The target was a DUF4128 domain-containing protein from Phyllobacteriaceae, possibly a single domain of the full protein: MPSIPEDIETALFTRAAGLAALTGLPLAWPNVSFSAPPSGRYLRVSHLPNQTQRLFINSAAHRRPGILQISVVVPLNVGASAATRIAGQVAEHFPMDLRMTSGGVSVRVTKAPDIAPAIKEDAAWIVPVSVSFEALA

The starting binder was a nanobody (VHH), numbered here sequentially along the chain, as is the target: QVQLVESGGGLVQPGGSLRLSCAASGSISSINYVGWYRQAPGEQRESVASMLSDGDTFYADSVKGRFTISRDNAKNTVALQMNSLKPEDTAVYYCHAMLLSRGVFDDYWGQGTQVTVSS

The two are predicted to dock like this:
Amino acid sequence: MPSIPEDIETALFTRAAGLAALTGLPLAWPNVSFSAPPSGRYLRVSHLPNQTQRLFINSAAHRRPGILQISVVVPLNVGASAATRIAGQVAEHFPMDLRMTSGGVSVRVTKAPDIAPAIKEDAAWIVPVSVSFEALA
Amino acid sequence: QVQLVESGGGLVQPGGSLRLSCAASGSISSINYVGWYRQAPGEQRESVASMLSDGDTFYADSVKGRFTISRDNAKNTVALQMNSLKPEDTAVYYCHAMLLSRGVFDDYWGQGTQVTVSS
């Protein structure tokens, strides 16, 4: 039987999987073997740790906030607008108040996703998109 | 284990229609994602349509308005209705299912079915 952290991750990753058709890009999942495509364009998925908060006095239910980060990775020197458009698609895929469920656990997007400034690495132009969520379990 | 078997491919004229079907066997109660990919010769495999476990669907821009993904839970099948076909749609089409449980990420792929759009 899945634990609550496993159910949170399943809900988030199931929703993220829809991005493959929507953006036309493959997804690099955490701790899964991945080869970048020849185009150099892909989405990198990260689940950032959260701190569990007690929701109510005398309740087993807890507030479990966190961040799902989806980074748009494109090659250098292809212009900024391609990554910006894709980041917009990612942000629209996780609108505020979206609910995702797995195993009786409900996960809600708590605000419009944040599109961070691009990061230039040695071989890549990266635009992080941060999806803030909260699970109640 | 989940096994996927595609059918319905073939040769069709431009403007025609085909319906692909993907039969799933084995336990599908925890399948998170089902979808269709295609690969033309010399090109990378690309996602064309997907359906999430909540019923939400997503399509590549090149097929929006022409292709429709659907699911029949009673028959454990996923279909891709392809209308207004163009020569650019010529490819091998693969059924894809993704199972994510207990931190294990499993992909399941069919063997593929050829779709050829030629006048």
């Amino acid at each position: 039987m899945p634990s609550i952290p496993e159910d949170i991750e399943t809900a988030l990753f199931t929703r993220a999987a829809g991005l493959a058709a929507l953006t036309g890009l493959p997804l690099a999942w955490p701790n899964v073997s991945f080869s970048a495509p020849p185009s150099g364009r892909y989405l990198r998925v990260s689940h950032l740790p959260n701190q569990t908060q007690r929701l109510f006095i005398n309740s087993a239910a807890h507030r479990r906030p966190g961040i799902l980060q989806i980074s748009v990775v494109v090659p250098l020197n292809v212009g900024a607008s391609a990554a910006t458009r894709i980041a917009g698609q990612v942000a629209e895929h996780f609108p505020m108040d979206l609910r995702m469920t797995s195993g009786g656990v409900s996960v809600r997007v708590t605000k419009a996703p944040d599109i961070a400034p691009a990061i230039k690495e040695d071989a890549a132009w990266i635009v992080p998109v941060s999806v803030s969520f909260e699970a109640l379990a | 284990q989940v096994q996927l078997v595609e059918s319905g491919g073939g040769l069709v004229q431009p403007g025609g229609s085909l319906r692909l079907s993907c039969a799933a066997s084995g336990s599908i109660s925890s399948i998170n994602y089902v979808g269709w990919y295609r690969q033309a010769p010399g090109e990378q495999r690309e996602s064309v349509a997907s359906m999430l476990s909540d019923g939400d669907t997503f399509y590549a821009d090149s097929v929006k308005g022409r292709f429709t993904i659907s699911r029949d839970n009673a028959k454990n099948t996923v279909a891709l209705q392809m209308n207004s076909l163009k020569p650019e749609d010529t490819a091998v089409y693969y059924c894809h299912a993704m199972l994510l449980s207990r931190g294990v990420f499993d992909d399941y792929w069919g063997q593929g079915t050829q779709v050829t759009v030629s006048s």

The site ran along a target helix, from Glu6 past Thr10, Phe13, Thr14 and Arg15 to Ala17, Gly18, Ala20 and Ala21. It also took in His93 from another helix, and Trp29 and Pro38 from loops.

In the nanobody's CDR1, Asn32 hydrogen-bonded to the target's Thr14, and Tyr33 lay against Ala17. From CDR2, Leu52 rested on Thr14 and Arg15, Asp56 formed a salt bridge with Arg15, and Phe58 covered Gly18 and His93. CDR3 set Met98 and Phe105 against Trp29, Leu100 against Thr10 and Phe13, and Arg102 against Met1 and Glu6. The framework contributed too, with Gln44 on Pro38 and Ser47 on Ala20 and Ala21.

Each mutant was built from the incumbent, the best design up to that point, and compared with it. All structures and binding effects here were computed, so however plausible, they remain unmeasured predictions.

## Mutant 1: Phe105Tyr

Phe105Tyr, in CDR3, made a poorer predicted binder than the starting design. The phenylalanine had rested on the target's Trp29, and the tyrosine kept that contact while also reaching Val32. Its hydroxyl made no hydrogen bond to the target in this model. A polar group left unpaired beside hydrophobic residues can be costly, which may explain why the extra contact did not pay. The starting design remained the incumbent.

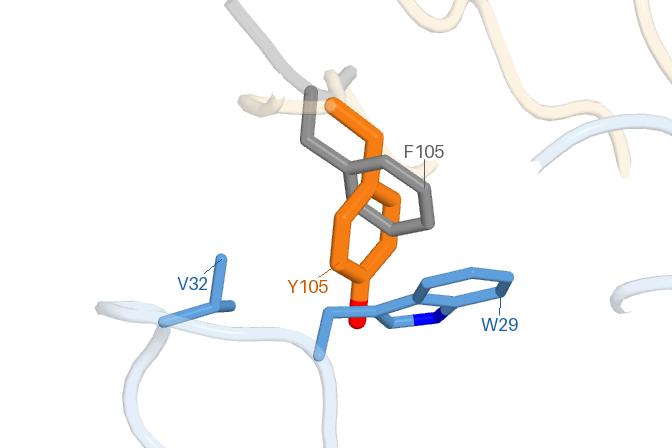
Phe105Tyr beside the target's Trp29 and Val32, with the old side chain in gray, the new one in orange and target residues in blue. The close-ups each come from a single predicted structure, whose polar contacts are dashed; the text counts only contacts that most of the models share.

## Mutant 2: Ser53Glu

The predicted effect of Ser53Glu was negative, and the mutation was dropped. This CDR2 position sat at the edge of the interface, where serine and glutamate alike only grazed the target's Thr14. The longer side chain brought a negative charge without gaining a partner for it, but the contacts offered no clear cause for the loss.

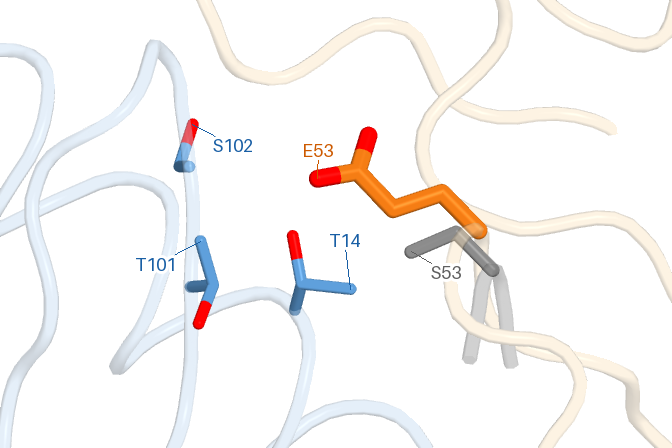
Ser53Glu with the target's Thr14, Thr101 and Ser102.

## Mutant 3: Tyr33Trp

With Tyr33Trp in CDR1, predicted binding was much weaker. The tyrosine had lain against the target's Ala17, whereas the tryptophan mutant could not be placed on the target with any confidence, so its contacts were unknown. One possibility is that the larger indole ring did not fit against a helix that the binder already approached closely. Tyr33 stayed.

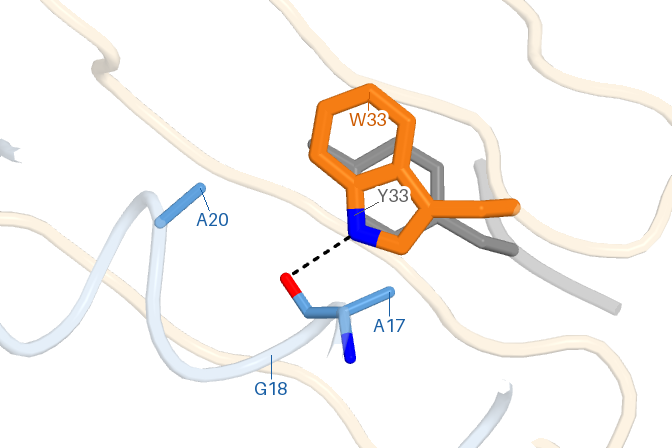
Tyr33Trp with the target's Ala17, Gly18 and Ala20.

## Mutant 4: Arg102Tyr

Arg102Tyr scored about level with the incumbent and was not adopted. In CDR3, the arginine had touched the target's Met1 and Glu6, and the tyrosine retained only Glu6. A positive charge near a glutamate can look valuable, but this arginine had formed no salt bridge with it. Neither the charge nor the Met1 contact appeared to contribute much.

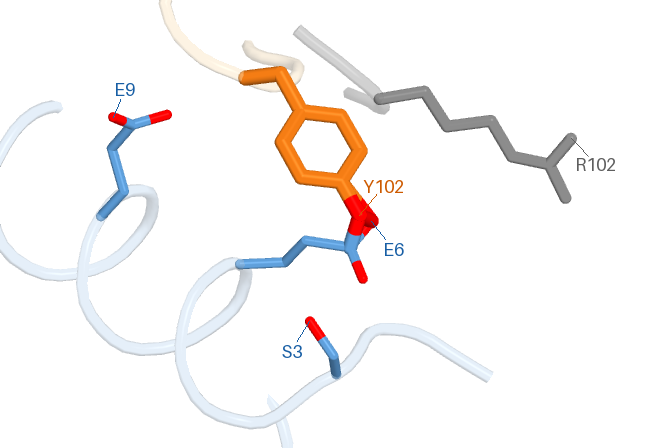
Arg102Tyr near the target's Ser3, Glu6 and Glu9, with the old binder laid onto the new pose.

## Mutant 5: Tyr33Ala

The Tyr33Ala mutant was predicted to bind more tightly, and it became the incumbent. Where the tyrosine ring had pressed on the target's Ala17, the alanine's methyl group hardly reached it, so the gain came with less contact at this position.

Taken with the tryptophan result, this suggested that bulk at position 33 got in the way, and that removing it let the surrounding residues settle better. In keeping with that idea, the binder's Phe105 now touched the target's Phe13 and Val32 as well as Trp29.

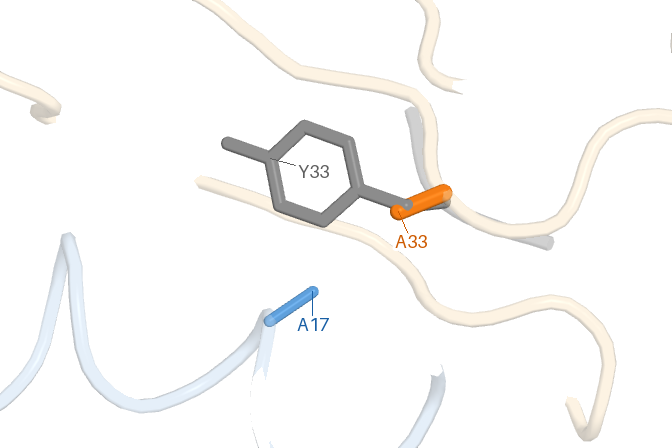
Tyr33Ala opposite the target's Ala17.

## Mutant 6: Phe58Arg

Phe58Arg scored far below the new incumbent. The CDR2 phenylalanine had covered the target's Gly18 and His93. Arginine kept both contacts and even added a hydrogen bond to His93, but it also brought its positive charge close to the target's Arg15.

Repulsion was a likely cause, especially as Arg15 was the salt-bridge partner of the binder's Asp56. Losing a flat, nonpolar ring over the helix surface that a glycine leaves open may have added to the cost. Phe58 was retained.

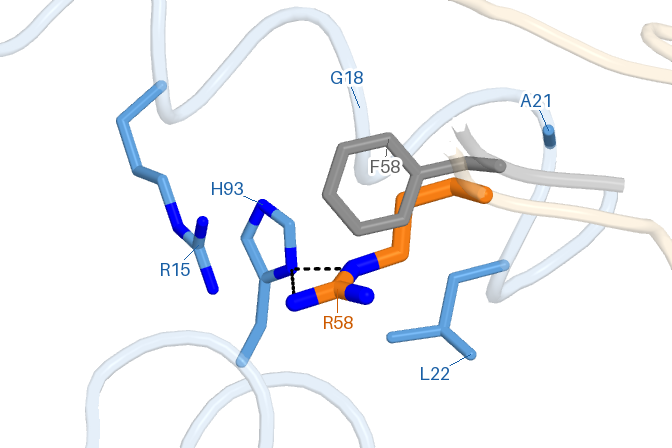
Phe58Arg among the target's Arg15, Gly18, Ala21, Leu22 and His93.

## Mutant 7: Phe105Tyr

Made on the Ala33 background, Phe105Tyr left predicted binding essentially unchanged. The phenylalanine had been touching the target's Phe13, Trp29 and Val32. Tyrosine gave up Phe13, held on to the other two and formed a hydrogen bond with Trp29.

That bond may have offset the lost packing, and it had been absent when the same mutation was made on the starting design. A substitution's effect can depend on the residues around it. The incumbent kept its phenylalanine.

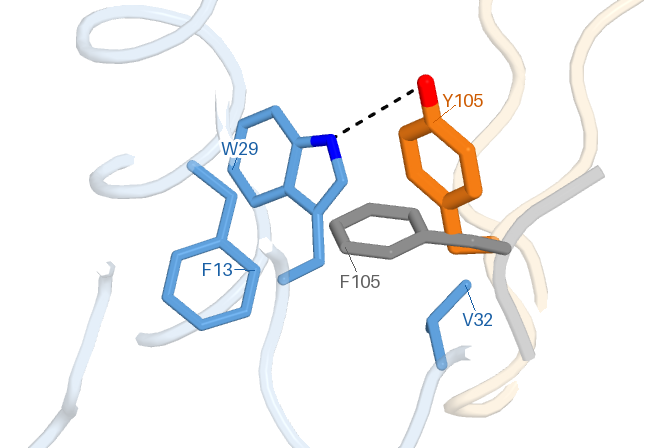
Phe105Tyr with the target's Phe13, Trp29 and Val32.

## Mutant 8: Leu100Ile

Leu100Ile had a positive predicted effect and was carried forward alongside Ala33. Both versions of this CDR3 residue sat against the target's Thr10 and Phe13, so a change of partners could not explain the gain. Isoleucine is the same size as leucine and similarly hydrophobic, but it branches closer to the backbone. That shape may have fitted the helix more snugly or steadied the loop.

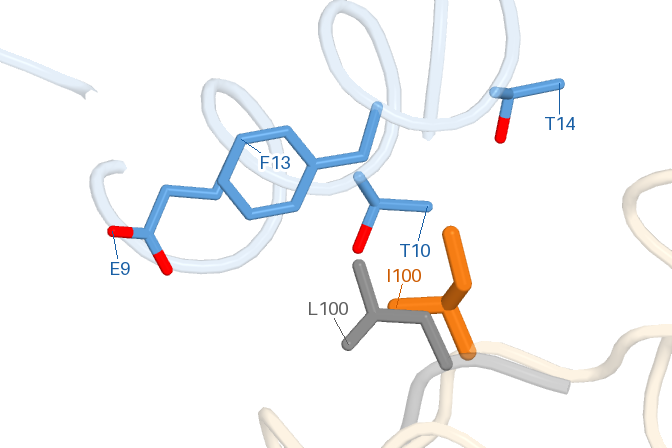
Leu100Ile beside the target's Glu9, Thr10, Phe13 and Thr14.

## Mutant 9: Asn32Ile/Ser53Arg

The double mutant Asn32Ile/Ser53Arg was predicted to bind far more weakly, and neither mutation was kept. In CDR1, isoleucine still touched the target's Thr14 but could not reproduce the asparagine's hydrogen bond to it. In CDR2, arginine traded the serine's faint contact with Thr14 for a hydrogen bond to the target's Ser102.

Depriving the threonine of a polar partner in the middle of the site was a plausible cost. The long, charged arginine could also have been responsible, however, and the two effects could not be separated.

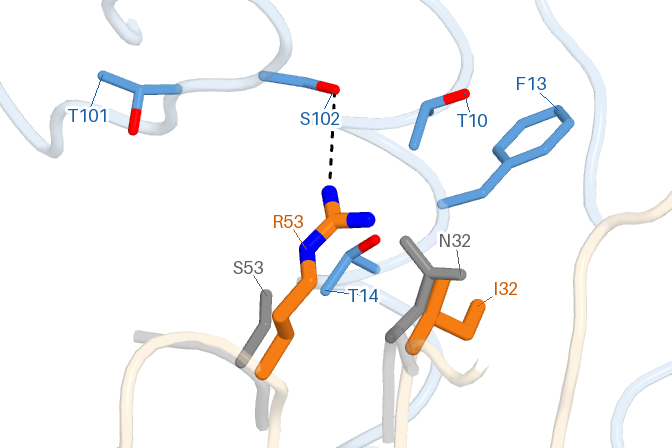
Asn32Ile/Ser53Arg with the target's Thr10, Phe13, Thr14, Thr101 and Ser102.

## Mutant 10: Ser53Asn

Ser53Asn made no appreciable difference to predicted binding. Like serine, asparagine only brushed the target's Thr14. A modest, uncharged polar residue seemed acceptable at this edge position, where glutamate had fared worse, but it added nothing, and the incumbent stood.

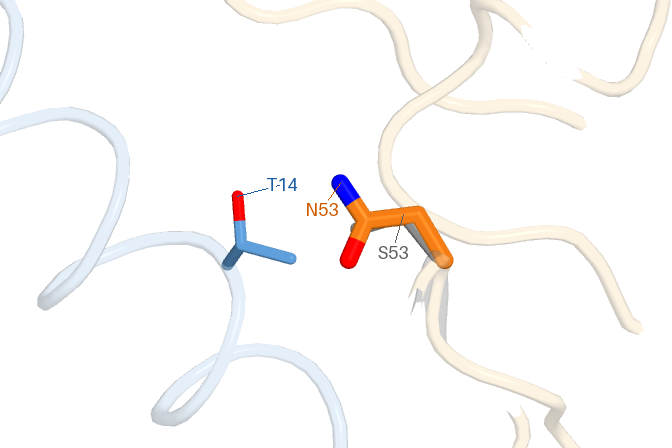
Ser53Asn next to the target's Thr14.

## Mutant 11: Tyr59Phe

The predicted effect of Tyr59Phe was neutral. With or without its hydroxyl, this CDR2 residue made only glancing contact with the target's Ala21 and Leu22. The hydroxyl apparently did little for the interface, and Tyr59 was left in place.

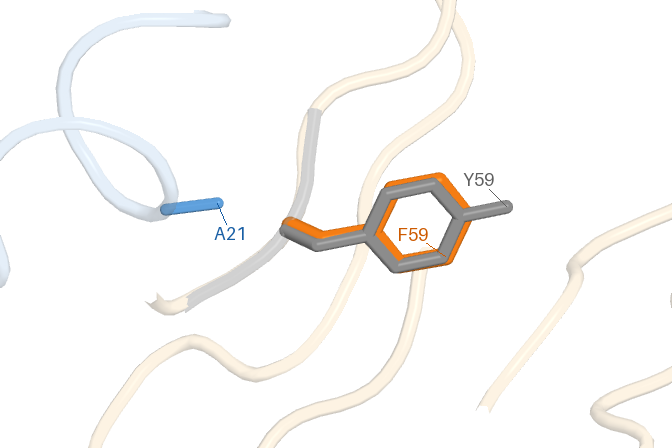
Tyr59Phe near the target's Ala21.

## Mutant 12: Gly103Ser/Phe105Pro

Gly103Ser/Phe105Pro, a pair of CDR3 mutations, gave a better predicted binder, which took over as the incumbent. The glycine had made no consistent contact with the target, whereas serine lay against Glu9 and hydrogen-bonded to it. At position 105, proline preserved the phenylalanine's contacts with the target's Phe13 and Trp29 and let go of Val32.

A hydroxyl is a natural partner for a carboxylate, and proline's ring stacks well on aromatic side chains. Replacing a glycine and introducing a proline can also stiffen a loop, reducing the flexibility it must give up on binding. Any of these might have helped, and since the mutations arrived together, neither could be given the credit.

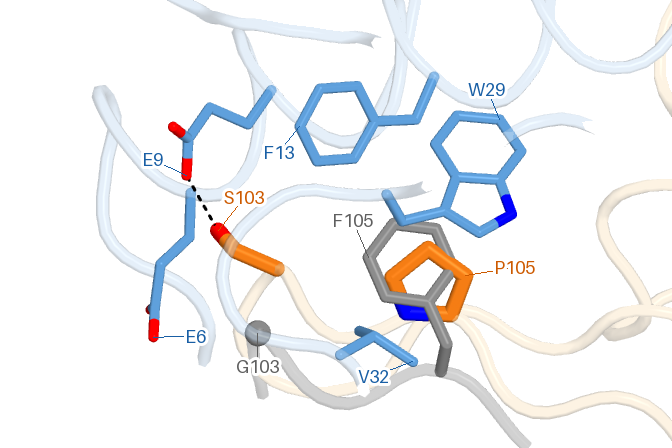
Gly103Ser/Phe105Pro with the target's Glu6, Glu9, Phe13, Trp29 and Val32.

## Mutant 13: Ser53Gly/Pro105Tyr

Predicted binding was much weaker for Ser53Gly/Pro105Tyr, and the pair was discarded. Glycine at position 53 skimmed the target's Thr14 much as serine had. The visible changes were in CDR3, where tyrosine touched only Val32 and lost the proline's hold on Phe13 and Trp29. The binder's Ser103 also stopped packing against the target's Glu9.

This pattern suggested that CDR3 had shifted away from the aromatic patch. Still, tyrosine had been tolerated at 105 in one earlier background, and glycine may have loosened CDR2, so the loss could not be assigned to either mutation alone.

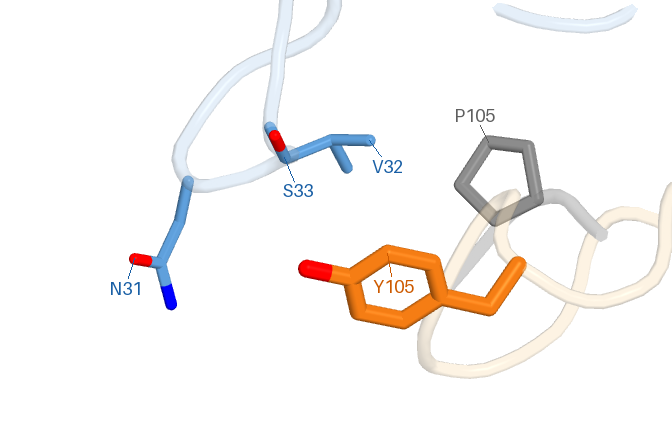
Pro105Tyr near the target's Asn31, Val32 and Ser33, with the old binder laid onto the new pose.

## Mutant 14: Ser53Asn

On the incumbent carrying Ser103 and Pro105, Ser53Asn again scored about the same as its parent. Both side chains remained at the very limit of contact with the target's Thr14. The altered CDR3 had apparently created no new opportunity here, and serine stayed.

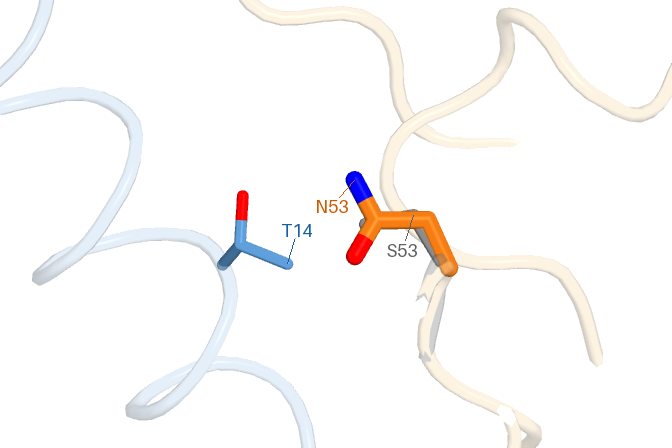
Ser53Asn alongside the target's Thr14.

## Mutant 15: Ser103Asp

Ser103Asp was neither a better nor a poorer predicted binder, and it was not taken up. The serine's hydrogen bond to the target's Glu9 disappeared. Aspartate touched both Glu6 and Glu9, placing its negative charge close to theirs.

That arrangement would ordinarily look unfavorable, and the contacts did not explain why it was tolerated. Water may have screened the charges, or the added packing may have compensated. Either way, the serine's hydrogen bond did not appear essential.

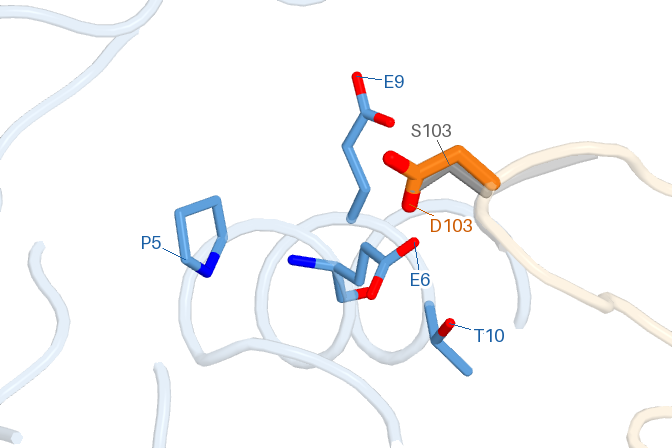
Ser103Asp with the target's Pro5, Glu6, Glu9 and Thr10.

## The resulting design

The best design overall was mutant 12, which carried Tyr33Ala/Leu100Ile/Gly103Ser/Phe105Pro. It scored far above the starting nanobody, and its interface was predicted with confidence.

Its sequence was: QVQLVESGGGLVQPGGSLRLSCAASGSISSINAVGWYRQAPGEQRESVASMLSDGDTFYADSVKGRFTISRDNAKNTVALQMNSLKPEDTAVYYCHAMLISRSVPDDYWGQGTQVTVSS

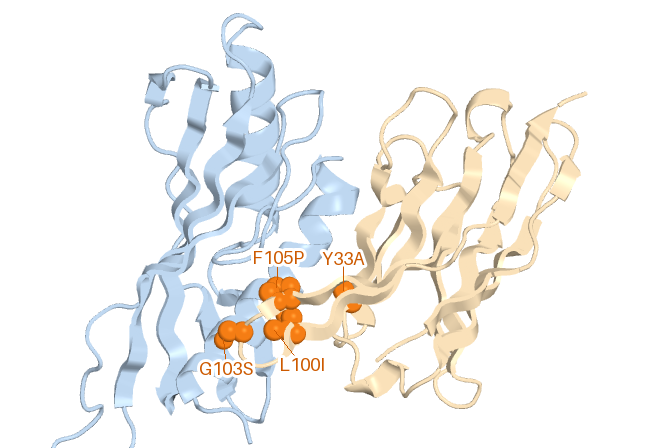
The whole final complex, with the target in pale blue, the binder in pale orange and the side chains that differ from the start as orange spheres.

## What this target wants from a binder

The predictions favor compact hydrophobic side chains along the target's helix and its neighboring tryptophan. In the best design, the binder's Ile100 covered Thr10 and Phe13, Pro105 met Phe13 and Trp29, and Met98 spanned Ala17 and Trp29. Position 33 did best when small, with alanine ahead of tyrosine and tryptophan far behind. Serine at 103, facing the target's Glu9, was favored together with Pro105, though aspartate served about as well.

Farther along the helix, the predictions favor keeping the aromatic Phe58 over the target's Gly18, Leu22 and His93. They also support, less directly, a hydrogen-bonding residue such as Asn32 at Thr14. Several other contacts were present in both the starting and final designs but were never tested: the binder's Asp56 paired with Arg15, Leu52 lay on Thr14 and Arg15, Gln44 met Pro38, and Ser47 sat against Ala20 and Ala21, hydrogen-bonding to the latter's backbone.

The mutations tried at binder positions 59 and 102 mattered little, and position 53 was best left as serine or asparagine. The predictions argue against bulk at 33, a positive charge at 58 beside the target's Arg15, and a long, charged side chain at 53. Tyrosine at 105 never brought a gain. Throughout, the fit and chemistry of a side chain appeared to matter more than simply adding a contact or a hydrogen bond.